Substitutions in a minibinder against translation initiation factor IF-1

The target was translation initiation factor IF-1 from Bryobacterales.

Target sequence: MGSDPPVRGGRGSGVRGRILAALPRDLYRVELANRREVVAHPAGMVKRNFVRLLPGDPVEVELAPHDWTRARITRKLDVAAAARAAEEEQAL

Starting minibinder sequence: SNEKEKELVPMMDNMLLIIEQKPDVPKKVKKKAKEIKKKYKLKTAEDAAKAAKEIMKTLKENKNDIDEKFLKQAEEMYERIMKLLN

Folding the sequences together gives this model.
């Protein structure tokens, strides 16, 4: 039972972004660090847990491999935790 | 051609962003991604194709240190860029 291949999020193609606006049909406009905008939908645990996504929320998205104007929102990020992790990595 | 640029330029810009933010990519690959972004400015389809060739070469040279799923995605992007230019 526990031998199924895991879905690994930590080494995937996720990029950081920020929710700009909610769109119809459970879509969101997300701004990436390069200032490009993508249309994204909640996926994985974000979708299953009905995670609330509001403008300004930091998120991680996975871009669709054949249409990089579309993406899946895979995580809602905790900005404080992300900052602490980056500081810890630098101290080592 | 303008429609090609609307597709290819964002694709390449986002690819370089993925590489820069991906924690398990070697530092020298991230450095190359930054150099490529500065070198080509990514305004035309031709620049996107040149950037794609350079980054794909770098990725293949470092394939043993790069996640296989990500390398596959990069190869698919490269093939799409080359197909759209031909």
């Amino acid at each position: 039972m526990g031998s199924d291949p895991p879905v690994r999020g930590g080494r995937g193609s996720g990029v950081r972004g920020r929710i700009l606006a909610a769109l119809p049909r459970d879509l969101y406009r997300v701004e990436l660090a390069n200032r490009r905008e993508v249309v994204a939908h909640p996926a994985g645990m974000v979708k299953r847990n009905f995670v609330r996504l509001l403008p300004g929320d930091p998120v991680e998205v996975e871009l669709a491999p054949h249409d990089w104007t579309r993406a899946r929102i895979t995580r809602k990020l905790d900005v404080a935790a992300a900052a602490r992790a980056a500081e810890e990595e630098q101290a080592l | 051609s303008n429609e090609k640029e609307k597709e290819l330029v964002p694709m390449m810009d986002n690819m370089l962003l993925i590489i820069e933010q991906k924690p398990d990519v070697p530092k020298k690959v991230k450095k190359k991604a930054k150099e490529i972004k500065k070198k080509y400015k990514l305004k035309t389809a031709e620049d996107a194709a040149k950037a794609a060739k350079e980054i794909m070469k770098t990725l293949k040279e470092n394939k043993n240190d790069i996640d296989e799923k990500f390398l596959k995605q990069a190869e698919e992007m490269y093939e799409r860029i080359m197909k759209l230019l031909n």

All structures and binding effects described here were predicted by computation, and none was measured.

1. L84K replaced a leucine in binder helix 4 that had no stable contact with the target. The variant ranked level with the starting design, which remained the reference. Lys84 also made no lasting contact, which probably explains why exchanging a hydrophobic side chain for a charged one mattered little.

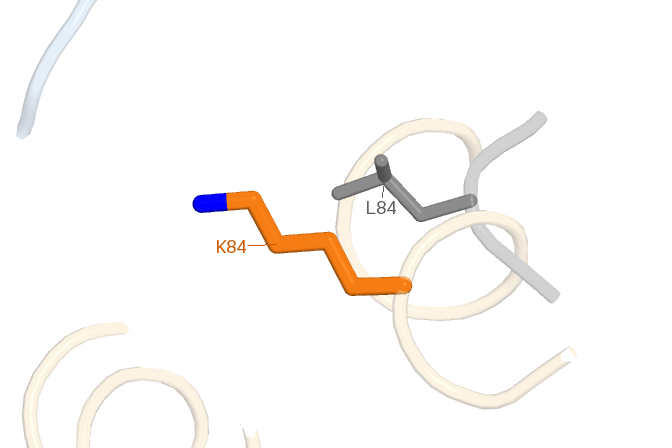
L84K, with no target residue near enough to draw; close-ups show the old side chain in gray, the new one in orange and target residues in blue. Dashes in these pictures mark polar contacts in a single prediction; the text goes by what most predictions agree on, which may be fewer bonds.

2. N14G removed the side chain of Asn14 in binder helix 1, a residue that hydrogen-bonded to target Asn34 and the backbone of target Trp68 and rested against target Leu63. The substitution was expected to reduce affinity greatly and was discarded. No reliable binding mode emerged. Glycine cannot supply side-chain hydrogen bonds or packing, and it also favors helices less, so either effect could have contributed.

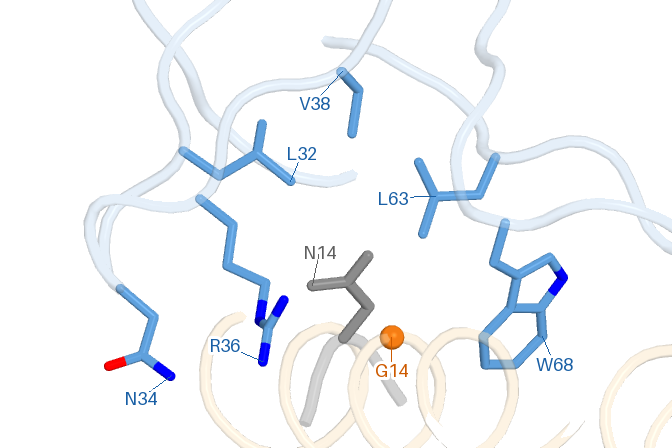
N14G with target Leu32, Asn34, Arg36, Val38, Leu63 and Trp68.

3. R80M altered a helix 4 arginine that hydrogen-bonded to the backbone of target His66. Predicted affinity was essentially unchanged, and the reference was kept. Met80 only grazed His66, suggesting that the hydrogen bond was dispensable in this design.

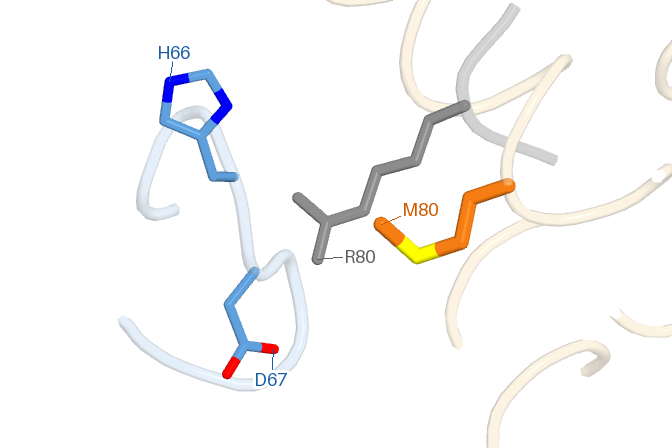
R80M beside target His66 and Asp67.

4. P23E/E79N changed a loop proline and a helix 4 glutamate, neither of which engaged the target consistently. The variant came out even in the prediction and was not carried forward. Binder Glu23 now lay against target Arg11, while Asn79 remained without a partner. Despite the opposite charges, no salt bridge appeared, and the added contact brought no evident benefit.

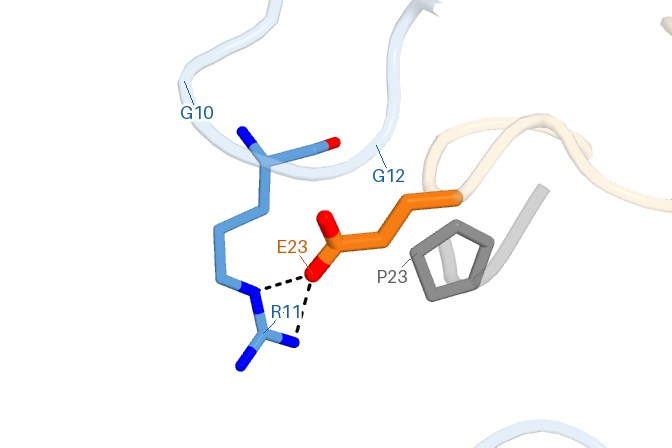
P23E near target Gly10, Arg11 and Gly12.

5. Q21S shortened a helix 1 glutamine that contacted target Val15 and Arg16 and hydrogen-bonded to the Arg16 backbone. The ranking hardly moved, so Gln21 stayed. Ser21 retained only the Val15 contact, and binder Ile18 lost its own contact with that valine. The longer reach and hydrogen bond of glutamine thus appeared nonessential.

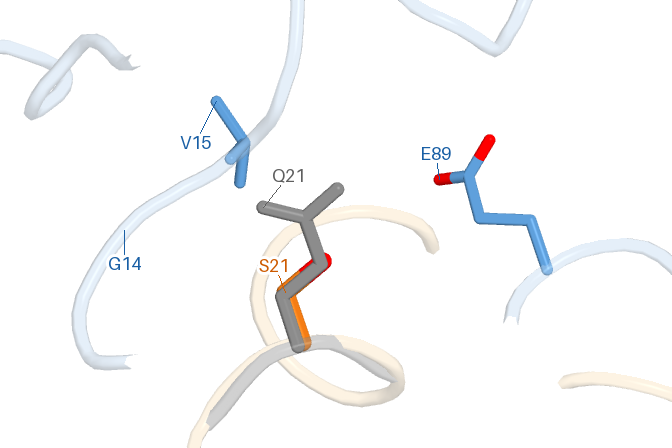
Q21S with target Gly14, Val15 and Glu89, the old binder superimposed on the new pose.

6. Q21P/E76L replaced the same glutamine together with Glu76 of helix 4, which lightly touched target Pro65. This variant was expected to be a weaker binder and was set aside. It could not be placed on the target with confidence. Since serine had been tolerated at position 21, distortion of helix 1 by proline was a plausible cause, although an effect of E76L could not be excluded.

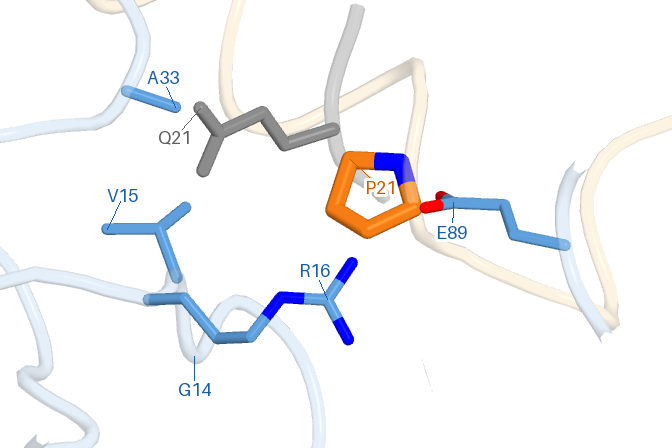
Q21P with target Gly14, Val15, Arg16, Ala33 and Glu89.

7. L17M/Q21L changed two helix 1 residues: Leu17, which lay against target Leu32 and Asn34, and Gln21, which met target Val15 and Arg16. The pair ranked worse, leaving the reference in place. The modelled complex was too uncertain to assign contacts. Methionine may have fitted the Leu32 surface less well than branched leucine, or Leu21 may have covered polar backbone groups without bonding to them.

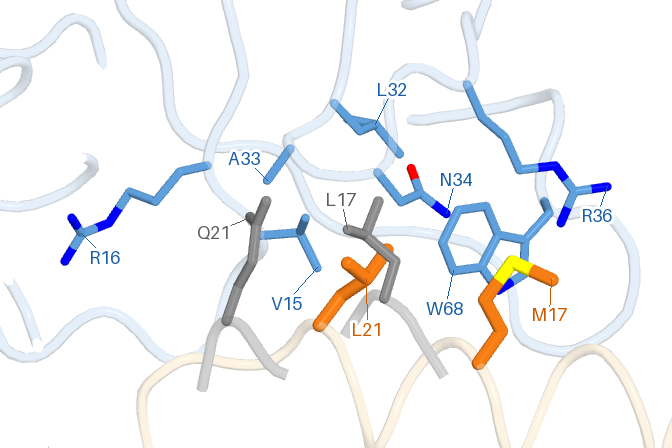
L17M/Q21L among target residues including Val15, Arg16, Leu32 and Asn34.

8. I18M/K31R exchanged Ile18 of helix 1, in contact with target Val15 and Leu63, and Lys31 of helix 2, which had no regular target partner. The variant came out ahead in the prediction and became the reference. Met18 preserved the isoleucine's contacts and also reached target Trp68, whereas Arg31 stayed out of the interface. A longer, flexible side chain may have covered this hydrophobic patch better, but neither substitution was tested alone.

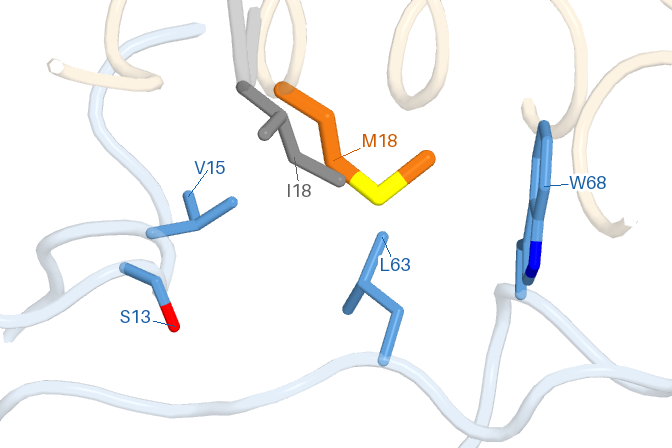
I18M with target Ser13, Val15, Leu63 and Trp68.

9. M11L/D13N affected helix 1, where Met11 brushed target Trp68. Binder Asp13 contacted target Asn34 and Arg36, forming a backbone hydrogen bond with the former and a salt bridge with the latter. The variant ranked far worse and was rejected. No dependable arrangement of the complex was obtained. Asparagine resembles aspartate in size but lacks its charge, making loss of the salt bridge a likely explanation, though M11L may have shared responsibility.

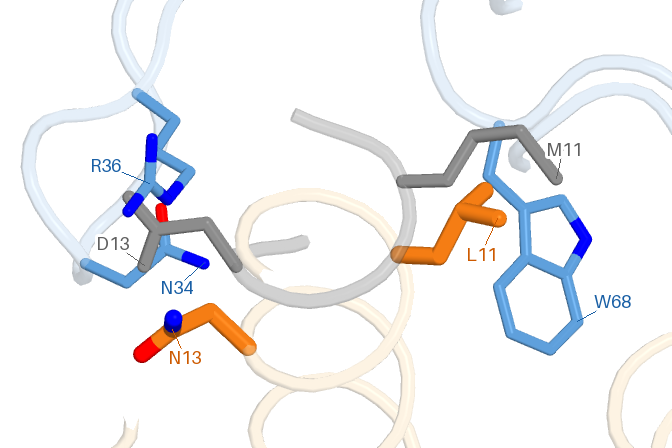
M11L/D13N with target Asn34, Arg36 and Trp68.

10. E20M/K27L put hydrophobic residues in place of Glu20 in helix 1 and Lys27 in helix 2, both in marginal contact with target Leu92. Together they were expected to enhance affinity, and both entered the reference. Met20 settled against Leu92, while Leu27 still only skimmed it. Hydrogen bonds also appeared from binder Gln21 to target Glu89 and from binder Lys22 to the backbone of target Gly12. Nonpolar surroundings probably suited the leucine side chain, although the polar contacts may also have helped.

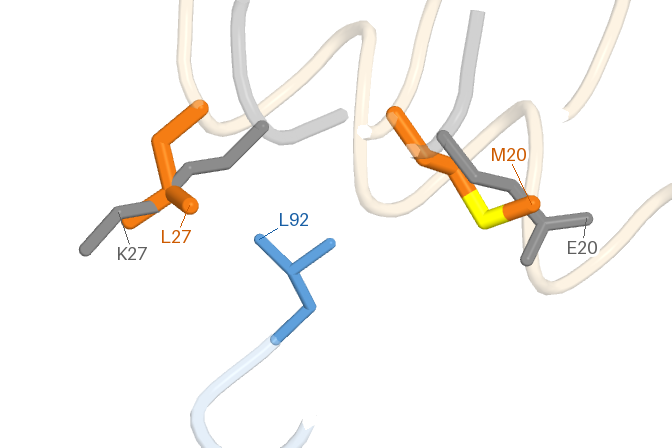
E20M/K27L beside target Leu92.

11. P10Q/L17F/M18L/K22H spanned helix 1 and the following loop. In the reference, Pro10 grazed target Arg36; Leu17 contacted target Val15, Leu32, Ala33 and Asn34; Met18 met target Ser13, Val15, Leu63 and Trp68; and Lys22 bonded to the backbone of target Gly12. The variant fell far behind in the prediction and was dropped. Its position on the target was unresolved. Phenylalanine may have been too bulky for the closely surrounded position 17, but the four effects could not be separated.

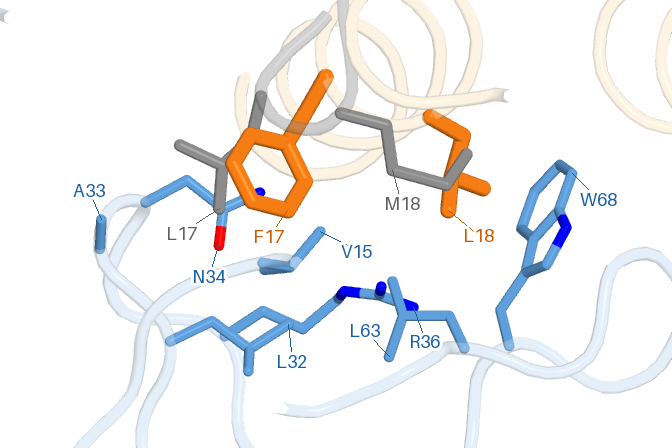
L17F/M18L among target residues including Val15, Leu32, Asn34, Leu63 and Trp68.

12. K30E/R80M reversed the charge of Lys30 in helix 2, which leaned on target Leu92, and again replaced the arginine bonded to the backbone of target His66. A weaker binder was predicted, and the reference stood. The binder shifted on the target, with Glu30 disengaged and Met80 against His66. Binder Met20, Gln21 and Lys22 lost their respective interactions with target Leu92, Glu89 and Gly12. Because R80M alone had been neutral, albeit in an earlier background, K30E was the likelier cause, perhaps through repulsion from the target's acidic C-terminal segment.

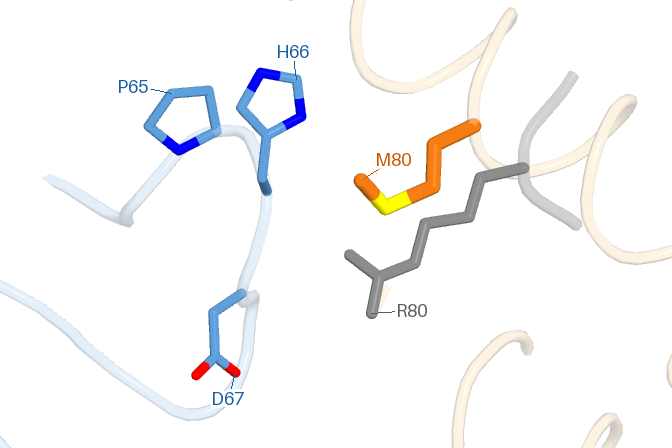
R80M with target Pro65, His66 and Asp67.

13. Q73K introduced a positive charge in helix 4, where glutamine made glancing contacts with target Ser13, Leu63, Pro65 and Trp68. The variant ranked better and was adopted as the reference. Lys73 kept only a faint contact with Ser13, so the modelled contacts did not explain the gain.

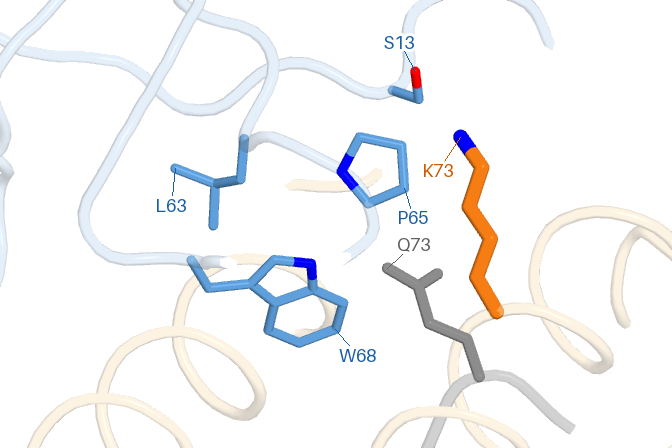
Q73K with target Ser13, Leu63, Pro65 and Trp68.

14. P10G/M12A/Y78F/R80H combined changes in helices 1 and 4. Binder Pro10 lightly touched target Arg36 and Thr69, Met12 and Tyr78 of the binder had no persistent target contacts, and Arg80 bonded to the backbone of target His66. The variant was expected to be a stronger binder, and all four substitutions were carried forward. His80 maintained the hydrogen bond and added packing against His66. Gly10 skimmed target Arg36 and Trp68, while Ala12 and Phe78 remained uninvolved. Binder Lys73 gained a hydrogen bond to the backbone of target Leu63, and binder Met77 met target Pro65. Closer seating of helix 4 was a reasonable explanation, though no single substitution could be credited.

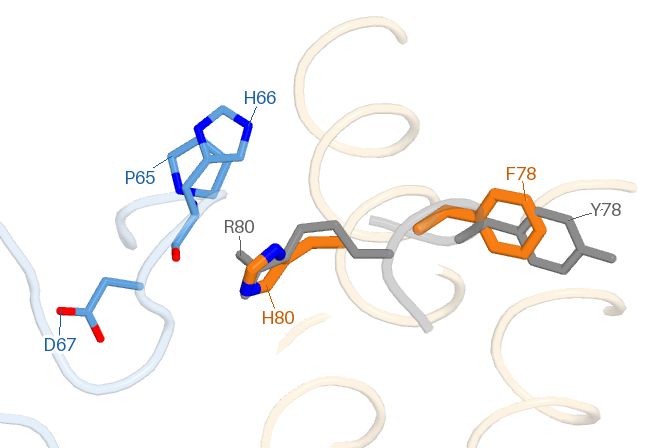
Y78F/R80H with target Pro65, His66 and Asp67.

15. K60L/E79N removed charges from helices 3 and 4 at positions lacking sustained target contact. Expected affinity stayed about the same, and neither substitution was retained. The new residues were likewise outside the interface, consistent with the neutral result.

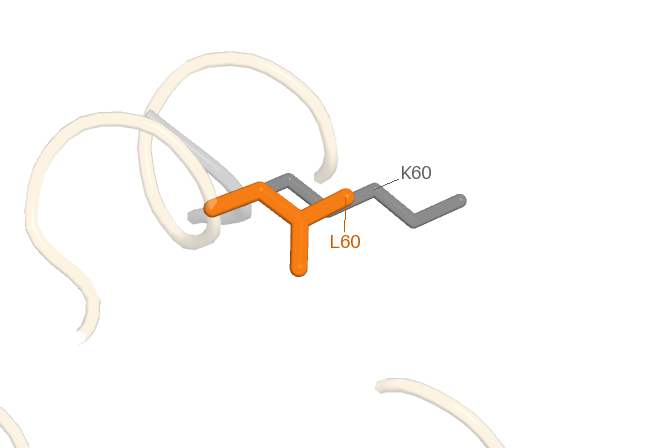
K60L, with no target residue close enough to be shown.

16. D24N/H80Y changed loop residue Asp24, which brushed target Gly9 and Gly10, and His80, which lay against target His66 and bonded to its backbone. The variant came out neither ahead nor behind in the prediction, so the reference was unchanged. Asn24 had no stable contact, and Tyr80 reproduced the histidine's interactions, suggesting that either ring could serve. A hydrogen bond from binder Asn14 to the backbone of target Trp68 and a salt bridge from binder Lys73 to target Glu62 were gained without net benefit.

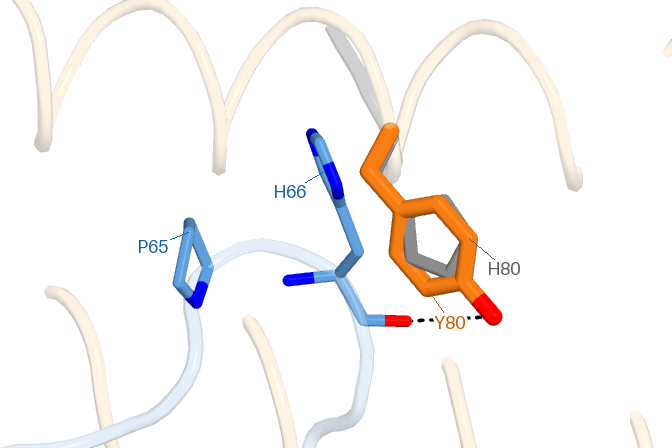
H80Y beside target Pro65 and His66.

The best design overall was variant 14, which carried P10G/M12A/I18M/E20M/K27L/K31R/Q73K/Y78F/R80H. It ranked far better than the starting design, and its interface was predicted with confidence.

Final sequence: SNEKEKELVGMADNMLLMIMQKPDVPLKVKRKAKEIKKKYKLKTAEDAAKAAKEIMKTLKENKNDIDEKFLKKAEEMFEHIMKLLN

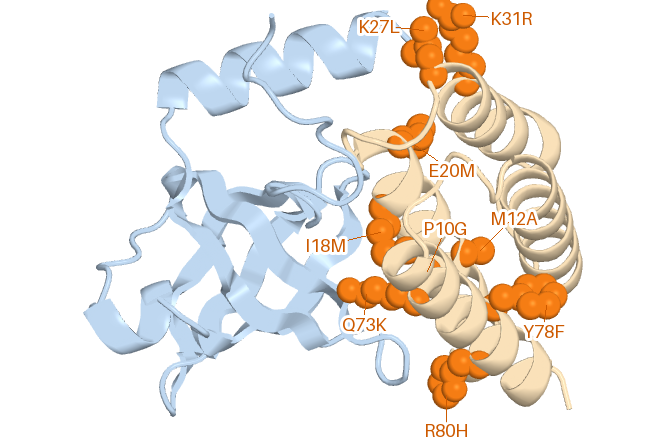
The final complex, with the target in pale blue, the binder in pale orange and side chains differing from the start as orange spheres.

Taken together, the predictions favored a binder whose helix 1 paired polar anchors with hydrophobic packing. Asp13 supplied a negative charge for target Arg36, and Asn14 an amide for target Asn34. Leu17 covered target Val15, Leu32, Ala33 and Asn34, with a flexible Met18 alongside on Val15. Binder Glu7 and Met11 lay against target Trp68. Gln21 bonded to target Arg16 and Glu89, although serine had been tolerated there in the starting design.

Around this center, the predictions favored nonpolar residues at binder positions 20 and 27, tested only as a pair, and retention of Lys30, which joined binder Lys34 at target Leu92. On helix 4 they favored Lys73 by the backbone of target Leu63, with Met77 on target Pro65 and a hydrogen-bonding ring, histidine or tyrosine, at position 80 against target His66. The clearest change to avoid was glycine at position 14. Neutralizing Asp13, replacing Leu17, placing proline or leucine at position 21 and making position 30 acidic also accompanied weaker predicted binding, though each was tested only alongside other substitutions.